Client: What is the target, and where is the binder meant to sit?

Consultant: It is an ESAT-6-like protein from Nocardia farcinica. The site is a largely hydrophobic face formed by helices and a connecting loop. All structures and outcomes here are computed from models, not measured.

Client: The target sequence is: MADPSDSLAAAPTELVAAAKAVRTLLDELSSGFQSLDADVESLIGSWKGRQGERFAAGYAEVRGGLSELLDAMRDTTVALDTSAEAYLGLEGANAAAIESVASSLDLPDVS

The starting 75-residue minibinder is: SKAKAIAKLLKYLGKVAKGNKKLRKKVKNMVPALDEDDVKEVIEARLEEAEENGEDLEEVKEEIEEFKKLKLEEN

A model of the two together, with the target as the first chain:
Amino acid sequence: MADPSDSLAAAPTELVAAAKAVRTLLDELSSGFQSLDADVESLIGSWKGRQGERFAAGYAEVRGGLSELLDAMRDTTVALDTSAEAYLGLEGANAAAIESVASSLDLPDVS
Amino acid sequence: SKAKAIAKLLKYLGKVAKGNKKLRKKVKNMVPALDEDDVKEVIEARLEEAEENGEDLEEVKEEIEEFKKLKLEEN
């Protein structure tokens, strides 16, 4: 009776757990970065001279890169949740759709 | 202080930038703003914080080695 449910729960559970882990990390990084950003902006505001300006410019680049990383992590959680839902929706009957997505990514170890 | 704020920044970047070449390159671009005394003070501040918080020193040493690698890659 619950055979398809049991079989699918193992694979989607790993995907959901991965998404939760990434989301937890995202939350931790976002919260910690807000506190850090306040400290660093205070430092930049008091750091006079060329070296302070150089540091501020470098920090602005890092801040932008971090924002991109956090966005990518958010997208990853969405993709993982979407993949888990798609896998459950297939219930083992349409594995070709999953293989099609994997093939389009051109992963050397999987395909 | 300057050293403490930068140490906190590098602690977070050490965890986030690990394996992210694009972000690691941006962190590398910050390093020239730090002279040798700044680098020493940042490392000392990081180690002091780690001891105060009871952090795993092996992880902190790896973080410091990555920071030193970024400084050496400057030249």

Each round alters the best design so far. What is the net effect of K26A?

Consultant: A predicted loss in binding. Lys26, in the binder's second helix, lies against target Glu61, Val62 and Gly65. Alanine probably reaches too little of that surface, and the variant has no reliable placement.

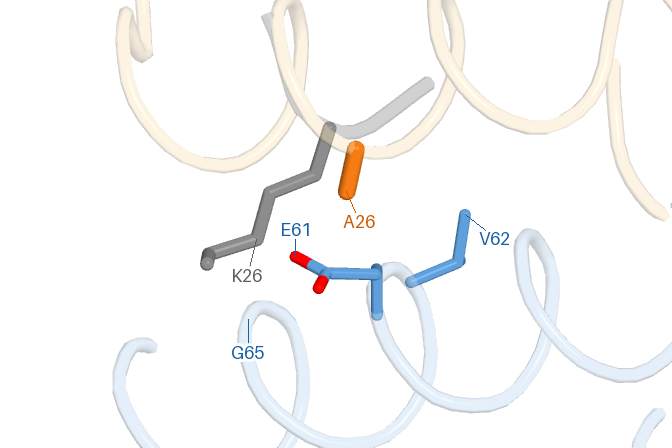
K26A beside target Glu61, Val62 and Gly65, with the old side chain gray, the new one orange and target residues blue. Here and below, any dashes link polar atoms that lie close in one sampled model; a bond that most other predictions lack is treated as absent in the text.

Client: Does binding rise after A5G/L23A?

Consultant: No, it is predicted to fall sharply. Binder Ala5, in the first helix, touches target Leu43, while Leu23, in the second, meets Val62 and Gly65. Both changes remove hydrophobic surface, and glycine can loosen a helix. Either could explain why the docking becomes uncertain.

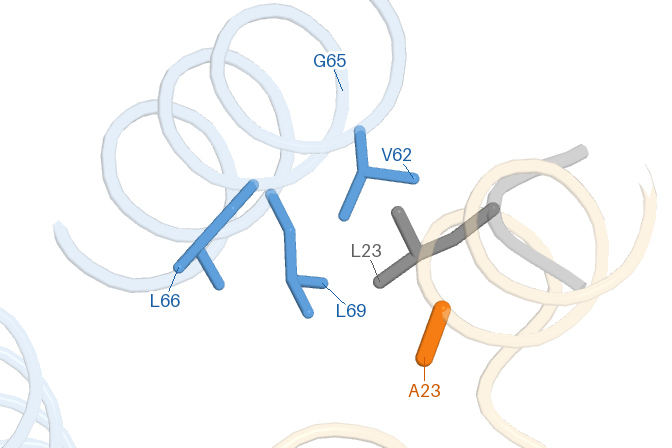
L23A overlaid on the earlier design's pose, with target Val62, Gly65, Leu66 and Leu69.

Client: How does K8Y alter recognition?

Consultant: Modelled recognition worsens greatly, leaving no convincing complex. Lys8, in the binder's first helix, rests on target Leu36 and forms a salt bridge with Asp39. Tyrosine lacks the positive charge, which suggests that pairing matters.

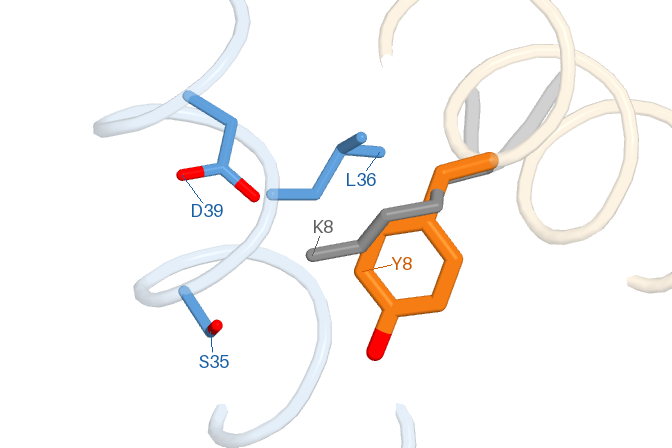
K8Y overlaid on the earlier design's pose, with target Ser35, Leu36 and Asp39.

Client: Is V27T better, worse or a tie?

Consultant: Better in the prediction, so it is kept. Val27, in the binder's second helix, sits against target Val62, which the similarly shaped but more polar threonine only grazes. The contacts don't explain the gain.

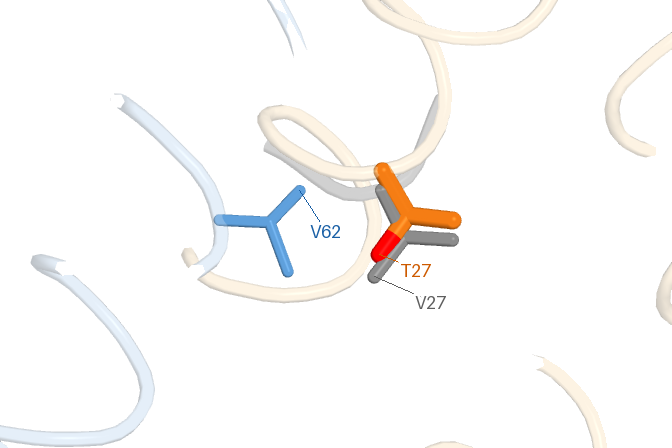
V27T beside target Val62.

Client: Is L23F a help, a hindrance or neither?

Consultant: A predicted hindrance. Binder Leu23 now contacts target Val62, Gly65 and Leu66, and phenylalanine meets the same residues. Binder Leu9 even picks up target Val40, and binder Val16 reaches Leu66. The ring may simply fit less comfortably than leucine.

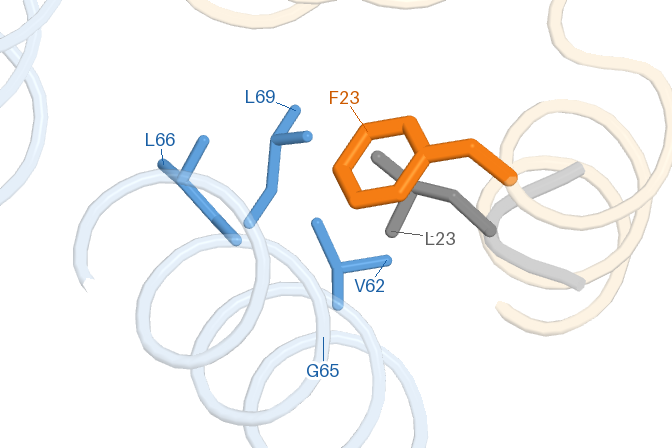
L23F with target Val62, Gly65, Leu66 and Leu69.

Client: What is the net effect of K2F/L23W?

Consultant: A large predicted loss, with no dependable binding position. Lys2, at the start of the binder's first helix, lies along target Leu43 and Trp47. Phenylalanine replaces that flexible chain, while tryptophan puts a bigger ring at binder position 23. Crowding is plausible, but the two effects can't be separated.

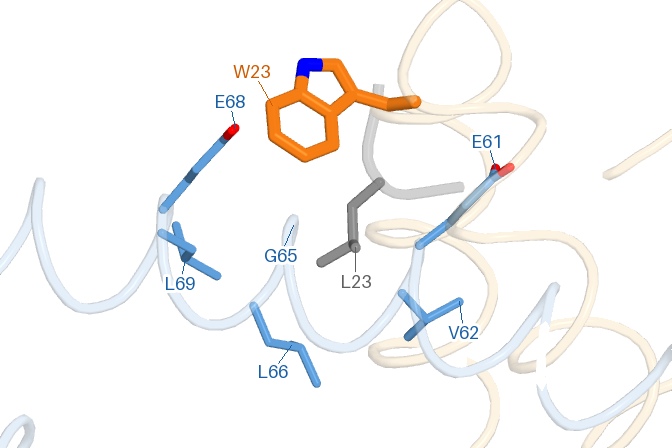
L23W overlaid on the earlier design's pose, with target Glu61, Val62, Gly65, Leu66, Glu68 and Leu69.

Client: Does binding rise after V16W/M30F?

Consultant: No, computed binding drops steeply and the placement becomes unreliable. Val16, in the binder's first helix, touches target Leu29. Met30, in the second, nestles among target Phe55, Gly58, Tyr59 and Val62. Either new ring may be too bulky for its spot.

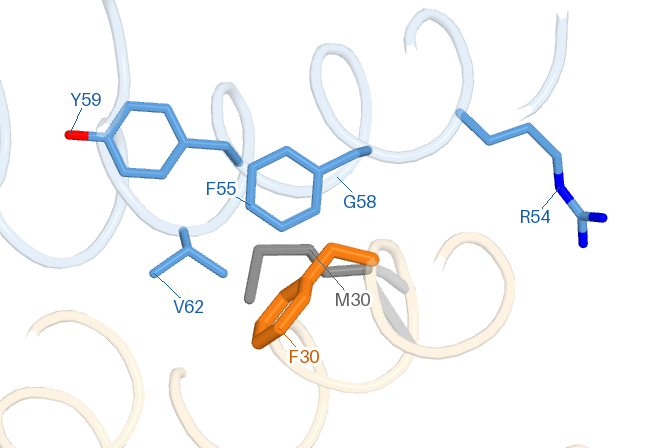
M30F with target Arg54, Phe55, Gly58, Tyr59 and Val62.

Client: How does L9F/L23Y alter recognition?

Consultant: It is predicted to worsen greatly, and no clear docking emerges. Binder Leu9, in the first helix, contacts target Leu36 and Tyr59, while Leu23 covers the patch around Gly65. These hydrophobic spots may favor leucine's shape over a flat ring, though neither change can be singled out.

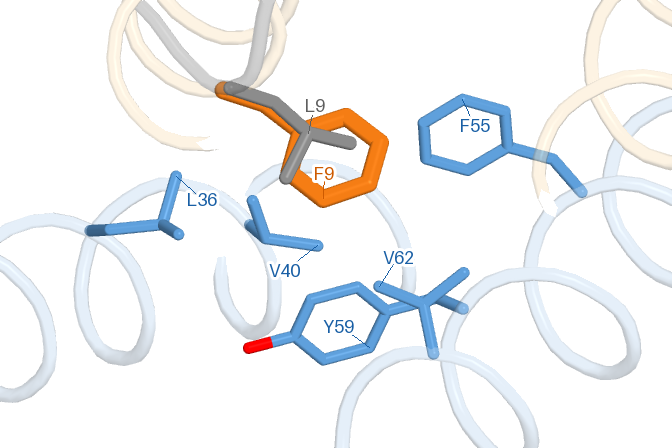
L9F with target Leu36, Val40, Phe55, Tyr59 and Val62.

Client: How would you tag L13I/E49M?

Consultant: Better, by prediction, and both changes carry forward. Leu13, in the binder's first helix, touches target Val62 and Leu66, whereas isoleucine keeps only Val62. Position 49, in the third helix, has no lasting target contact with either side chain. The contacts don't reveal why the pair helps.

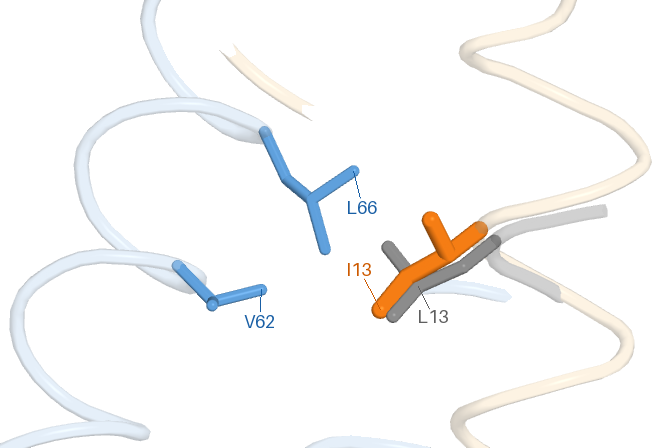
L13I with target Val62 and Leu66.

Client: What is your verdict on M30F/L34S?

Consultant: A major hindrance in the model, which finds no trustworthy arrangement. Binder Met30 again gives up its flexible fit beside target Phe55 and Tyr59. Leu34, in a binder loop, only brushes target Trp47, but serine could also disturb the loop itself.

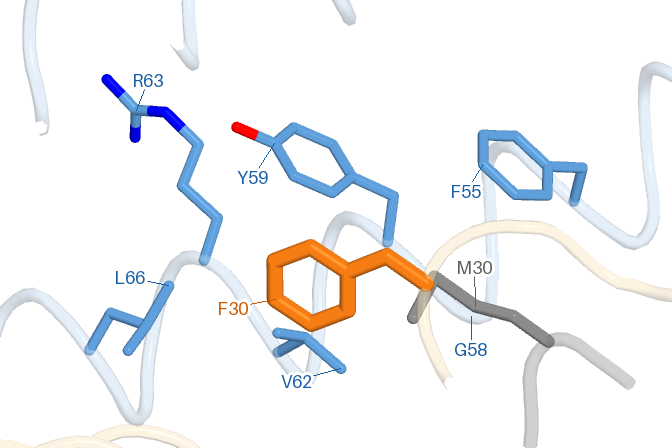
M30F overlaid on the earlier design's pose, with target Phe55, Gly58, Tyr59, Val62, Arg63 and Leu66.

Client: What is the net effect of Y12F?

Consultant: Essentially none is predicted, so tyrosine stays. Tyr12, in the binder's first helix, hydrogen-bonds to the backbone of target Leu29 and contacts Gly32, Phe33, Leu36 and Leu66. Phenylalanine loses the bond and Gly32 but rests against Leu29 and the others. The ring seems to matter more than the hydroxyl.

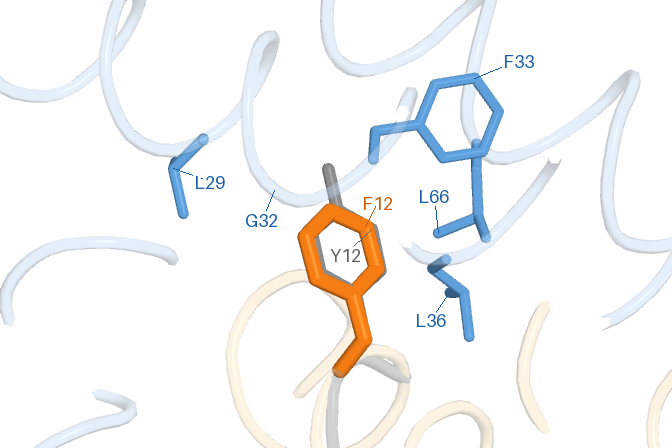
Y12F, with the old binder overlaid on the new pose, beside target Leu29, Gly32, Phe33, Leu36 and Leu66.

Client: Does binding rise after I6F/M30F?

Consultant: No, it is expected to fall heavily, with the docking left in doubt. Ile6, in the binder's first helix, meets target Leu43 and Phe55, and binder Met30 also touches Phe55. Added rings may crowd that area. Every M30F variant so far fares badly, though each carries another change.

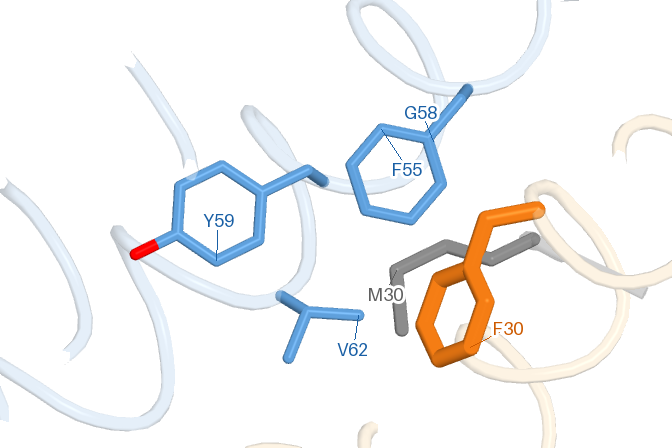
M30F with target Phe55, Gly58, Tyr59 and Val62.

Client: How does A5V/K26F alter recognition?

Consultant: Predicted recognition improves, and both are kept. Binder Ala5 touches only target Leu43, while valine also reaches Asp39 and Val40. Binder Lys26 by now just skims target Glu61 and Val62, whereas phenylalanine lies against both and Gly65. Fuller coverage may explain the gain, consistent with the losses when these positions shrink, but the credit can't be divided.

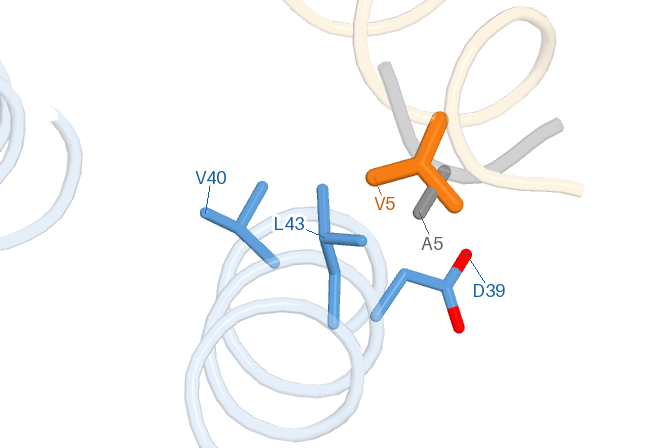
A5V with target Asp39, Val40 and Leu43.

Client: Better, worse or a tie for P32G?

Consultant: Better in the model, so it carries forward. Pro32, in the binder's second helix, touches target Arg54, and glycine makes no stable contact. Binder Leu9, Leu23 and Leu34 gain target Val40, Val62 and Phe55 respectively. Binder Asn29 loses its hydrogen bond to Glu61, and Ala33 leaves Trp47. Removing the rigid proline may let the binder settle differently.

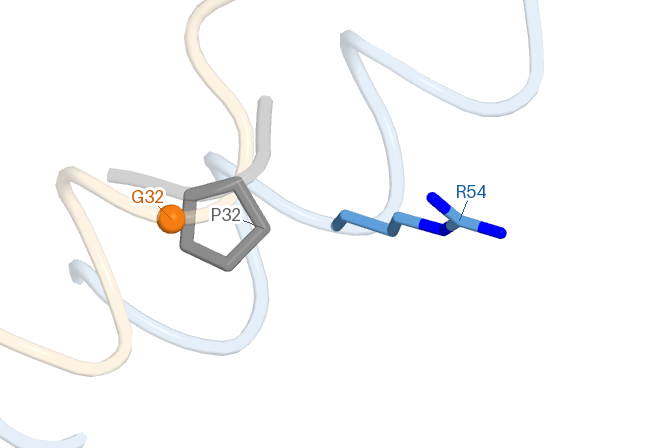
P32G beside target Arg54.

Client: Does Y12F/G14S help or hinder?

Consultant: Neither, really, by prediction, so it isn't adopted. Binder Phe12 gives up tyrosine's hydrogen bond and packing with target Leu29 but retains Phe33, Leu36 and Leu66. Position 14, in the same helix, stays clear of the target either way. The hydroxyl at position 12 again looks dispensable.

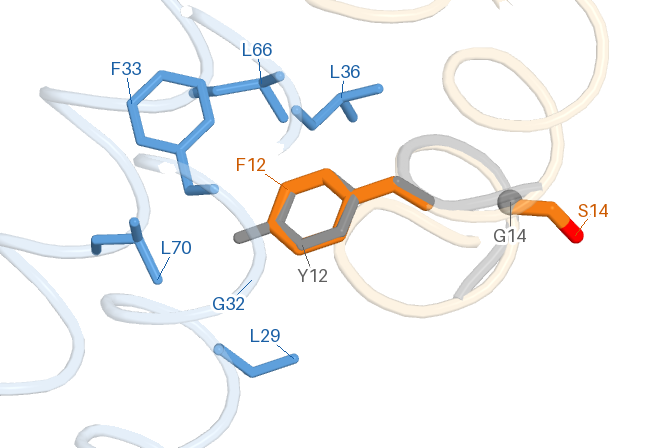
Y12F/G14S with target Leu29, Gly32, Phe33, Leu36, Leu66 and Leu70.

Client: What is the net effect of K68I?

Consultant: No real effect is predicted, and lysine stays. Position 68, in the binder's fourth helix, makes no regular target contact as either residue, so the added hydrophobic surface has nothing on the target to cover.

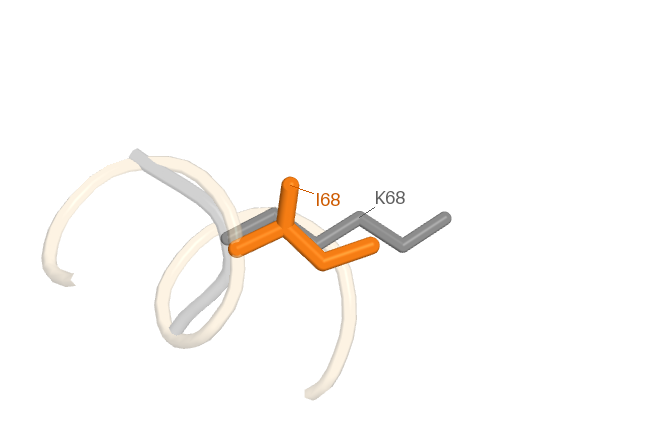
K68I, with no target residue close enough to be drawn.

Client: Which design comes out best overall?

Consultant: The one carrying A5V/L13I/K26F/V27T/P32G/E49M. It is predicted to bind far better than the start, with a confidently modelled interface.

Its sequence is: SKAKVIAKLLKYIGKVAKGNKKLRKFTKNMVGALDEDDVKEVIEARLEMAEENGEDLEEVKEEIEEFKKLKLEEN

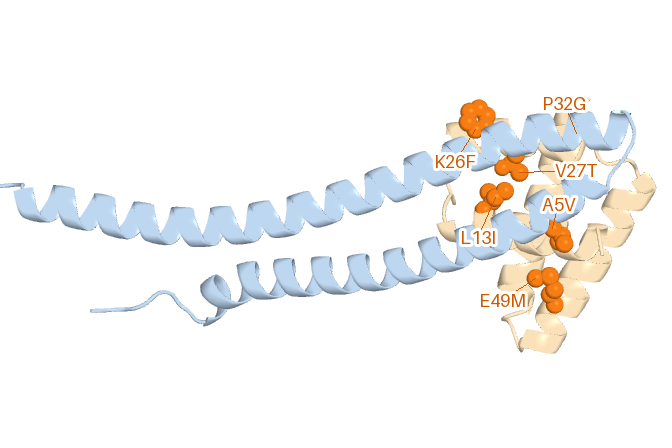
The final complex, with the target pale blue, the binder pale orange and side chains that differ from the start as orange spheres.

Client: So what does this target want from a binder?

Consultant: The predictions favor a closely fitted hydrophobic face on the binder's first two helices. Binder Val5, Ile6 and Leu9 supply aliphatic side chains around target Leu36, Val40, Leu43 and Phe55, with binder Lys2 along Trp47. Binder Ile13, Val16 and Leu23 extend that surface over target Val62, Leu66 and Leu69, and flexible Met30 fits beside target Phe55 and Tyr59. Rings suit binder position 12, against target Phe33 and Leu36, and apparently position 26, against Glu61 and Val62.

Among polar contacts, the models favor keeping binder Lys8 paired with target Asp39. The final design also pairs binder Lys22 with Glu68 and hydrogen-bonds Ala33 and Asp38 to target Gln51, though no round tests these. Threonine is preferred to valine at binder position 27, and glycine to proline at 32.

The predictions argue against losing the charge at binder position 8, trimming 26 to alanine or putting a ring at 23. Shrinking 5 or 23, serine at 34, and rings at 2, 6, 9, 16 or 30 also look risky, though that evidence comes only from paired changes.